The binder covered a largely helical surface of a STAS/SEC14 domain-containing protein from Lysobacter, where methionines, leucines, valines and aromatic rings lay among a few charged residues. The starting design was a three-helix minibinder of 64 residues.

Target sequence: MVIEILQVAPHVAAFHFTGQLTGEDYDTCIGAVETKLSLNPRIGIFTDLTGLTGMSAEAMAKDVRYGLGKLGELKRFARSAMVTEREWLARVSSFTGMLVPGIELQTFEPAERDAAMAWVSRPIAPH

Starting binder: DDDENAAEVVALAVHLVVLFYIGGFTEDEVREVFEEIDDDDPEFAPLKKLVLEPAIKFLKELNQ

Co-folded model of the target and the binder:
């Protein structure tokens, strides 16, 4: 299940995932992200992963296809904040952020959720 | 720039591995997901291979 968080900065797309993510849940995320991209040259993504237990193969296939279609313009995703209790994700995120200049990726513990939203909501320099 | 595109491929592979791992996907299930994506698109086929191989390698490391 996905819940879109609507009280956010204009350049932020924000979601909370729980249980098993379905293909329809992913379509909701894509629609919200594309709306933000249509209005802003660069955006922030906020993702609360607390309570996410799984993903359907259909949801995963949609994510793969969407990601492949965004190659060449991933810099438009200027910031990504992930809220999770899974410490290993912080190490992975730090490594990834070093590989692609101009993209900031951070993980936050559940107690830091408000800080995560504040960080991703900061103004983003164009290009 | 080819270097910038290569970095994006790695970043995408890491993103997908996080989700595959959370979802409990096996290597075979990951390959099946990529096979379900339409291979008739000549722009996607080379990109699928470039992303799939690093994703499988990273997933194996996480499952250790």
């Amino acid at each position: 299940m996905v819940i879109e968080i609507l009280q956010v900065a204009p350049h932020v797309a924000a979601f909370h995932f729980t249980g098993q993510l379905t293909g329809e849940d992913y379509d909701t995320c894509i629609g919200a992200v594309e709306t933000k991209l249509s209005l802003n040259p660069r955006i922030g993504i906020f993702t609360d992963l607390t309570g996410l237990t799984g993903m359907s193969a259909e949801a995963m296939a949609k994510d793969v296809r969407y990601g492949l279609g965004k190659l060449g313009e991933l810099k438009r995703f200027a910031r990504s904040a992930m809220v999770t209790e899974r410490e290993w994700l912080a190490r992975v995120s730090s490594f990834t952020g070093m590989l692609v200049p101009g993209i900031e990726l951070q993980t936050f513990e559940p107690a830091e959720r408000d800080a995560a939203m504040a960080w991703v909501s900061r103004p983003i320099a164009p290009h | 720039d080819d270097d910038e595109n290569a970095a994006e491929v790695v970043a995408l592979a890491v993103h997908l591995v996080v989700l595959f791992y959370i979802g409990g996907f096996t290597e075979d299930e990951v390959r099946e997901v990529f096979e379900e994506i339409d291979d008739d698109d000549p722009e996607f086929a080379p990109l699928k291979k470039l992303v799939l191989e690093p994703a499988i390698k990273f997933l194996k490391e996480l499952n250790q």

All structures and binding outcomes here were computed predictions, with nothing measured in an assay. Each round altered the template, meaning the best design up to that point. Residues belong to the binder unless marked as the target's.

## Round 1

Computed binding went down with p.Glu4Leu, p.Leu12Tyr and p.Phe44Leu. Position 4 lost its salt bridge to target Lys75, and Leu44 no longer reached target Arg65. Tyr12 added hydrogen bonds to the target backbone, but Glu8 lost its own to target Gly72 and Leu74, apparently a poor exchange.

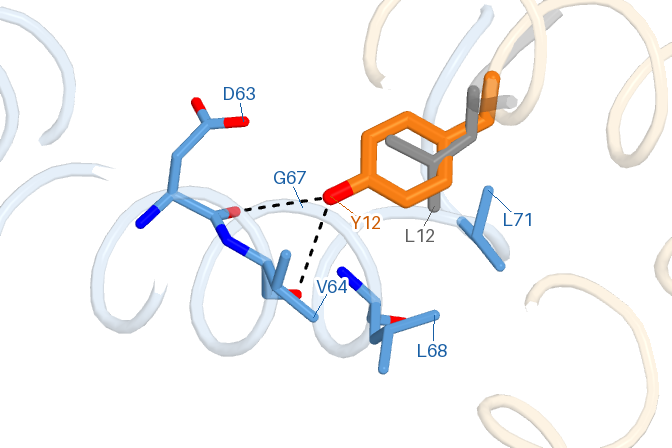
The p.Leu12Tyr site, with the old side chain gray, the new one orange, and target residues including Val64, Leu68 and Leu71 blue. Only one of the repeated predictions is pictured each time, with dashes for its possible hydrogen bonds; the text counts only contacts that most of the models share.

## Round 2

Together, p.His15Lys, p.Tyr21Glu and p.Glu36Trp were predicted to impair binding severely. Lys15 replaced a hydrogen bond to target Asp63 with a salt bridge, and Trp36 reached target Ala61. However, Glu21 put a charge where an aromatic ring had rested against target Trp88, a plausible cost because charged groups resist shedding water.

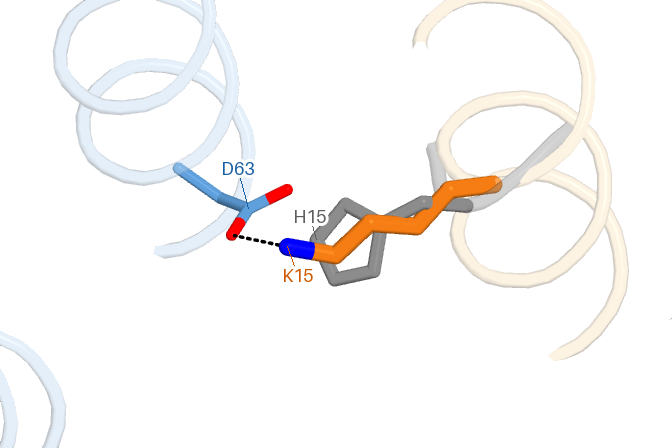
The p.His15Lys substitution beside target Asp63.

## Round 3

The pair p.Leu19Ile and p.Leu47Ala was expected to hurt. Ile19 still met target Met55 and Met60, although Phe25 lost contact with the former. The short Ala47 only grazed target Leu71, so looser packing at either site may have been responsible.

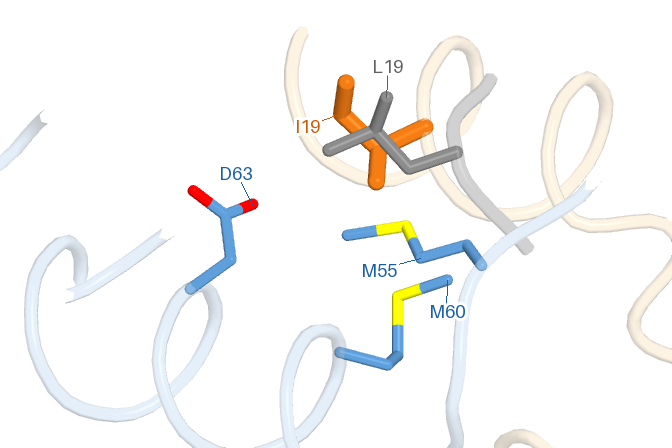
The p.Leu19Ile substitution with target Met55, Met60 and Asp63.

## Round 4

Combining p.Val18Ile with p.Leu47Asn was predicted to improve binding, and both entered the template. Position 18 traded target Leu89 for target Met82 and Val92, perhaps filling that hydrophobic space better with its extra carbon. Asn47 kept the contact with target Leu71. Elsewhere, Val14 gained target Phe95, and the Gln64 backbone hydrogen-bonded to target Arg91.

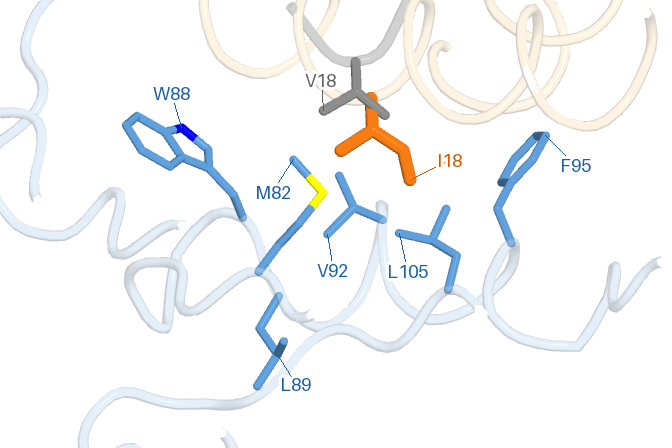
The p.Val18Ile substitution among target Met82, Leu89 and Val92.

## Round 5

With p.Ala11Val, p.His15Leu and p.Leu19Arg, computed binding stayed about level, and the template was kept. Val11 extended its packing beyond target Ile103 to target Leu74, Leu99 and Val100. Arg19 left target Met55 and Met60 for a salt bridge with target Asp63, while position 15 lost its hydrogen bond to that aspartate. Gains and losses may have cancelled.

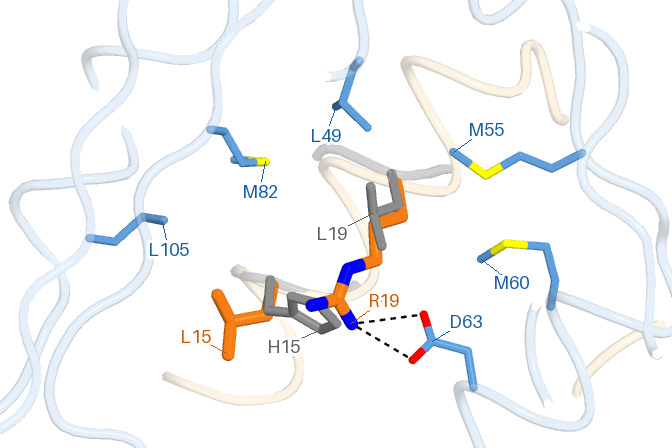
The p.Leu19Arg and p.His15Leu substitutions with target Met55, Met60, Asp63 and Leu105.

## Round 6

The substitutions p.Leu19Arg, p.Phe25Tyr and p.Asp40Glu made little predicted difference and were not retained. Arg19 again paired with target Asp63, which lost its hydrogen bond from His15. Tyr25 bonded to the target backbone from Met55 to Ala57, though such bonds may merely replace ones to water. Position 40 had no lasting contact either way.

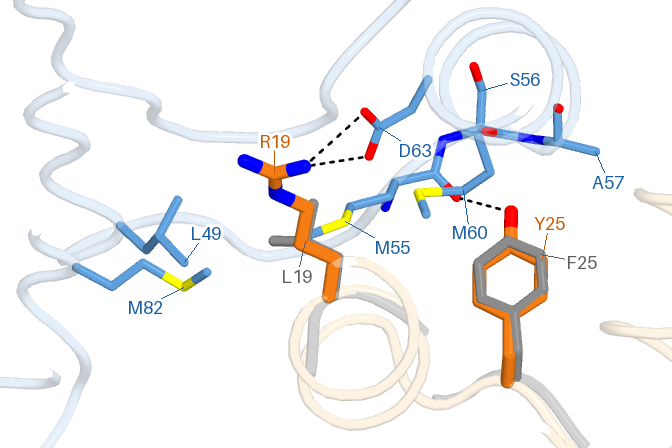
The p.Phe25Tyr and p.Leu19Arg substitutions near target Met55, Ser56, Ala57 and Asp63.

## Round 7

Computed binding was essentially unchanged by p.Leu19Val, p.Glu36Asn and p.Glu61Gln, so the template stood. Val19 preserved the contacts with target Met55 and Met60, suggesting that a smaller hydrophobic group could serve. Asn36 gave up only a faint contact with target Arg65, and Gln61 settled against target Phe95.

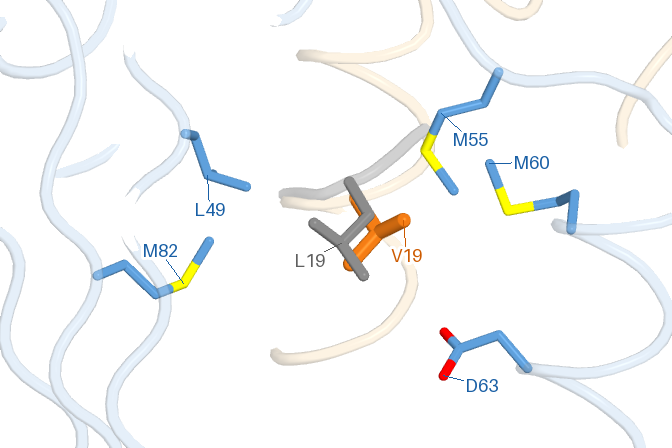
The p.Leu19Val substitution beside target Met55 and Met60.

## Round 8

Introducing p.Ala7Lys, p.Glu8Asn and p.Phe34Arg was expected to hurt badly. The binder could not be placed reliably, leaving its new contacts unknown. In the template, Glu8 had hydrogen-bonded to the backbone of target Gly72 and Leu74, and Phe34 had covered target Val64. Shortening the first or charging the second could have been disruptive.

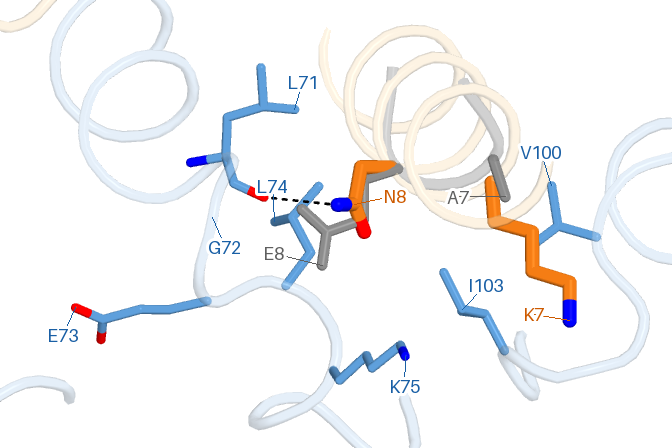
The p.Glu8Asn and p.Ala7Lys sites with target Gly72, Leu74 and Val100.

## Round 9

After p.Val9Thr and p.Ile37Trp, computed binding went down sharply, and no dependable bound arrangement emerged. Val9 had only brushed target Leu71, whereas Ile37 had nestled against target Val64 and Arg65. Tryptophan may have been too bulky there, although an effect of Thr9 on the binder's fold remained possible.

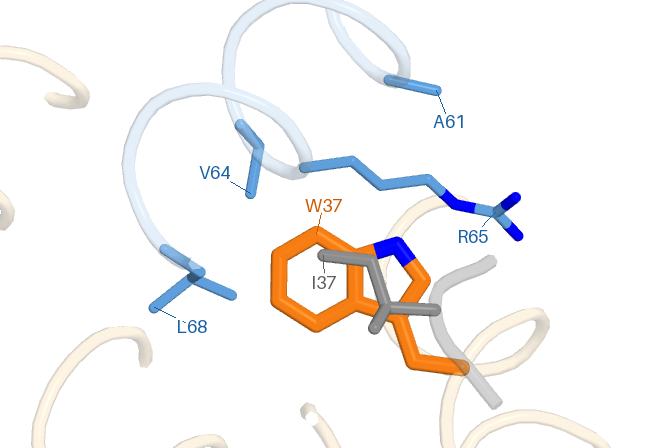
The p.Ile37Trp site with target Ala61, Val64, Arg65 and Leu68.

## Round 10

The changes p.Ala11Tyr and p.Val33Leu were predicted to impair binding. Tyr11 added target Leu74 to its contact with target Ile103, and Leu33 kept target Ala57, Met60 and Ala61. Both side chains were larger, but the contacts did not explain the decline.

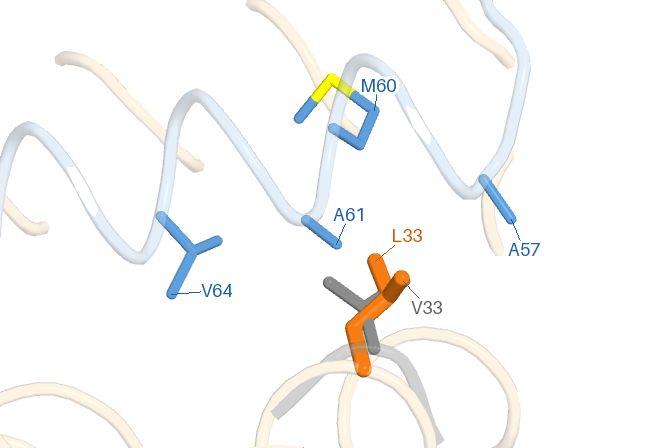
The p.Val33Leu substitution beside target Ala57, Met60 and Ala61.

## Round 11

Computed binding fell with p.Ile22Ser, p.Glu43Ser and p.Glu61Lys. Ile22 had leaned on target Met55 and Trp88, whereas the small, polar serine made only glancing contacts. Leu19 also lost target Met55 and Met60, suggesting that this hydrophobic cluster had loosened. Ser43 shed marginal contacts, and Lys61 lay against target Phe95.

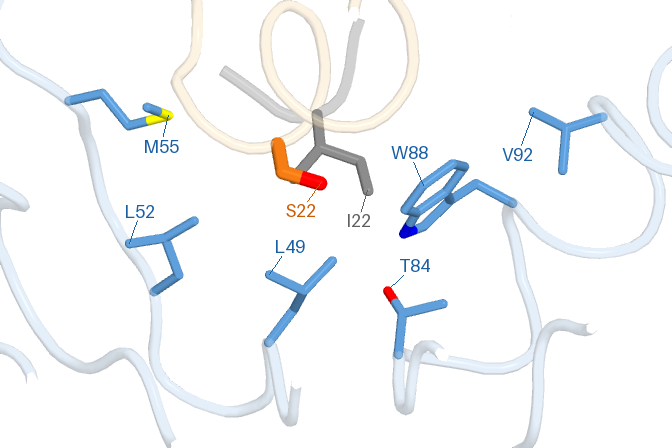
The p.Ile22Ser substitution among target Leu52, Met55 and Trp88.

## Round 12

The set p.Phe20Leu, p.Glu36Asp and p.Phe44Arg was expected to hurt greatly. Phe44 had rested on target Arg65, Leu68 and Gly69; its replacement brought a positive charge close to that arginine, probably repelling it. Leu20 also lost target Val64, while position 36 remained peripheral.

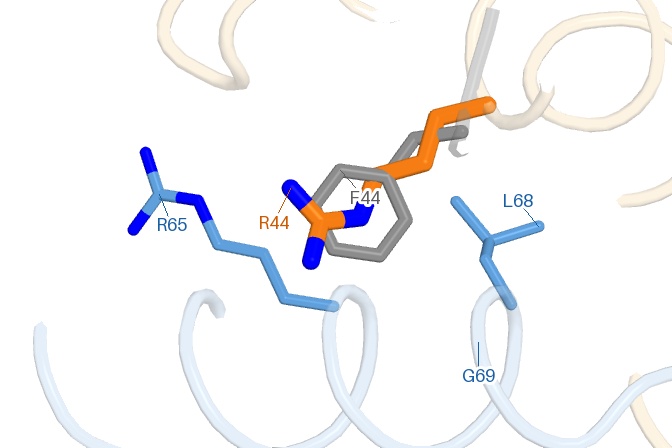
The p.Phe44Arg substitution with target Arg65, Leu68 and Gly69.

## Round 13

With p.Ala11Val, p.Leu19Arg and p.Ile37Val, computed binding went up, and all three joined the template. Val11 added target Val100. Arg19 formed a salt bridge with target Asp63 while retaining target Met55 and Met60, a role suited to a long hydrocarbon stem with a charged tip. His15 lost its hydrogen bond to the aspartate.

Val37 exchanged target Val64 for target Ala61, and its loop engaged target Arg65 through the Asp38 backbone and an Asp39 salt bridge. Val11 and Arg19 had brought no net gain alongside Leu15 in round 5, so the smaller residue 37 or the retained histidine may have mattered.

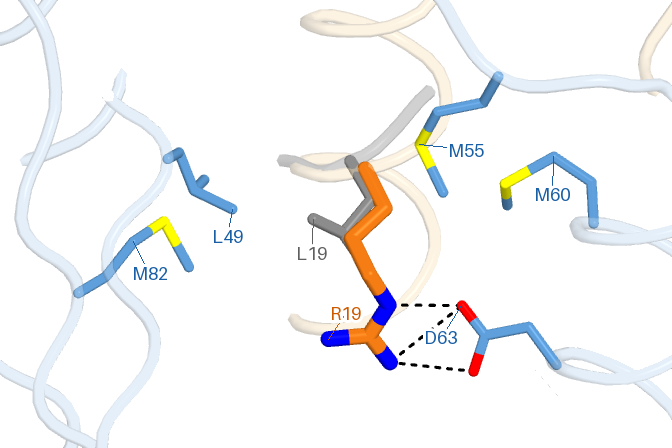
The p.Leu19Arg substitution with target Met55, Met60 and Asp63.

## Round 14

Binding was predicted to suffer from p.Val14Ala, p.Asp40Glu and p.Asn63Gln. Ala14 no longer reached target Phe95, and Asp39 lost its salt bridge to target Arg65. Either loss could have contributed, while positions 40 and 63 themselves made little or no contact before or after.

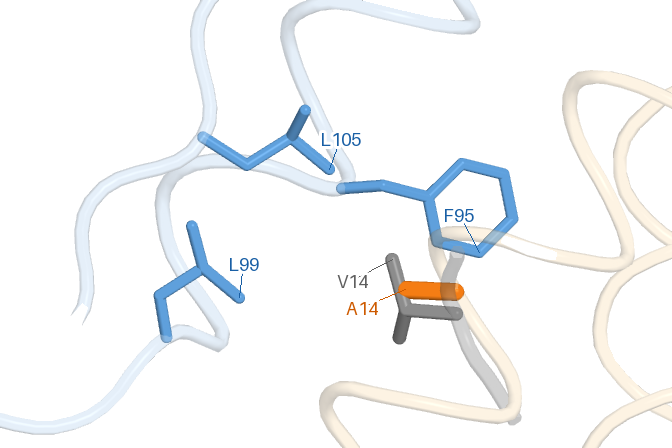
The p.Val14Ala substitution near target Phe95, Leu99 and Leu105.

## Round 15

Computed binding dropped steeply with p.Leu12Gln, p.Phe20Met and p.Gln64Glu, and the binder's placement became uncertain. Leu12 had fitted against target Gly67, Leu68 and Leu71, a nonpolar patch probably ill suited to glutamine. The ring that had covered target Met60 and Val64 was also gone. Gln64 had bonded through its backbone, making it a less obvious cause.

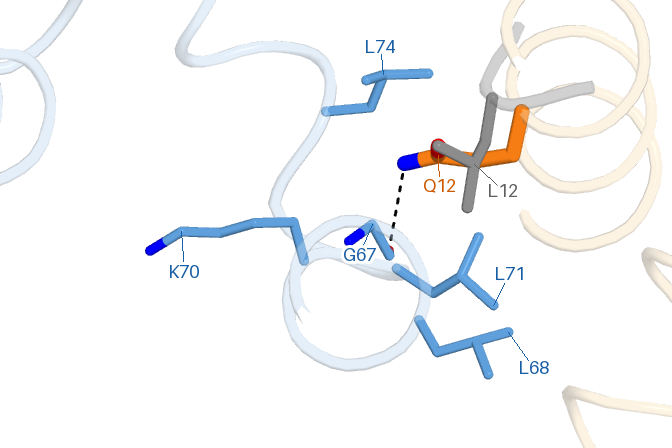
The p.Leu12Gln site with target Gly67, Leu68 and Leu71.

## Round 16

The combination of p.Arg19Ile, p.Val33Gln and p.Lys48Tyr was predicted to impair binding substantially. Ile19 kept only target Met55, giving up target Met60 and the salt bridge to target Asp63, although His15 regained its hydrogen bond. Gln33 placed a polar group against target Met60 and Ala61, Tyr48 scarcely reached target Leu68, and the Asp38 backbone released target Arg65. Several costs probably accumulated.

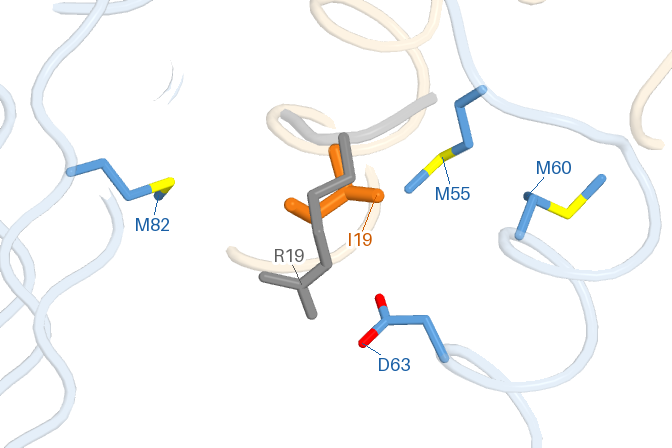
The p.Arg19Ile substitution with target Met55, Met60 and Asp63.

## The resulting design

The best design came from round 13 and carried p.Ala11Val, p.Val18Ile, p.Leu19Arg, p.Ile37Val and p.Leu47Asn. Its predicted binding was far better than that of the starting design, and its interface was modelled with confidence.

Final binder: DDDENAAEVVVLAVHLVIRFYIGGFTEDEVREVFEEVDDDDPEFAPNKKLVLEPAIKFLKELNQ

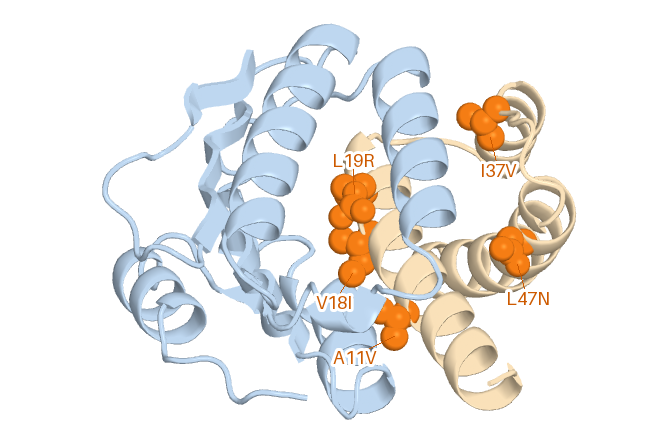
The whole final complex, with the target pale blue, the binder pale orange and side chains that differ from the start as orange spheres.

## What the predictions favored

Substitutions always came in groups, so preferences at single positions were inferences. The first helix carried much of the interface, where the predictions favored hydrophobic side chains: Val11 on target Val100 and Ile103, Leu12 on target Leu68 and Leu71, Val14 on target Phe95, Ile18 on target Met82 and Val92, and Tyr21 and Ile22 on target Trp88. Phe20, Phe34 and Phe44 covered the target helix from Met60 to Leu68, accompanied by compact valines at 33 and 37.

Charges suited sites with specific partners: Glu8 at the target backbone around Gly72, Arg19 at target Asp63, and Asp39 at target Arg65. Arginine at 19 fared best when it also retained both neighboring target methionines, and position 47 tolerated a polar residue that still reached target Leu71.

The predictions argued against charged or small polar replacements at 12, 21, 22 and 34, greater bulk at 33 or 37, trimming 14 or 47 to alanine, and a positive charge at 44 facing target Arg65.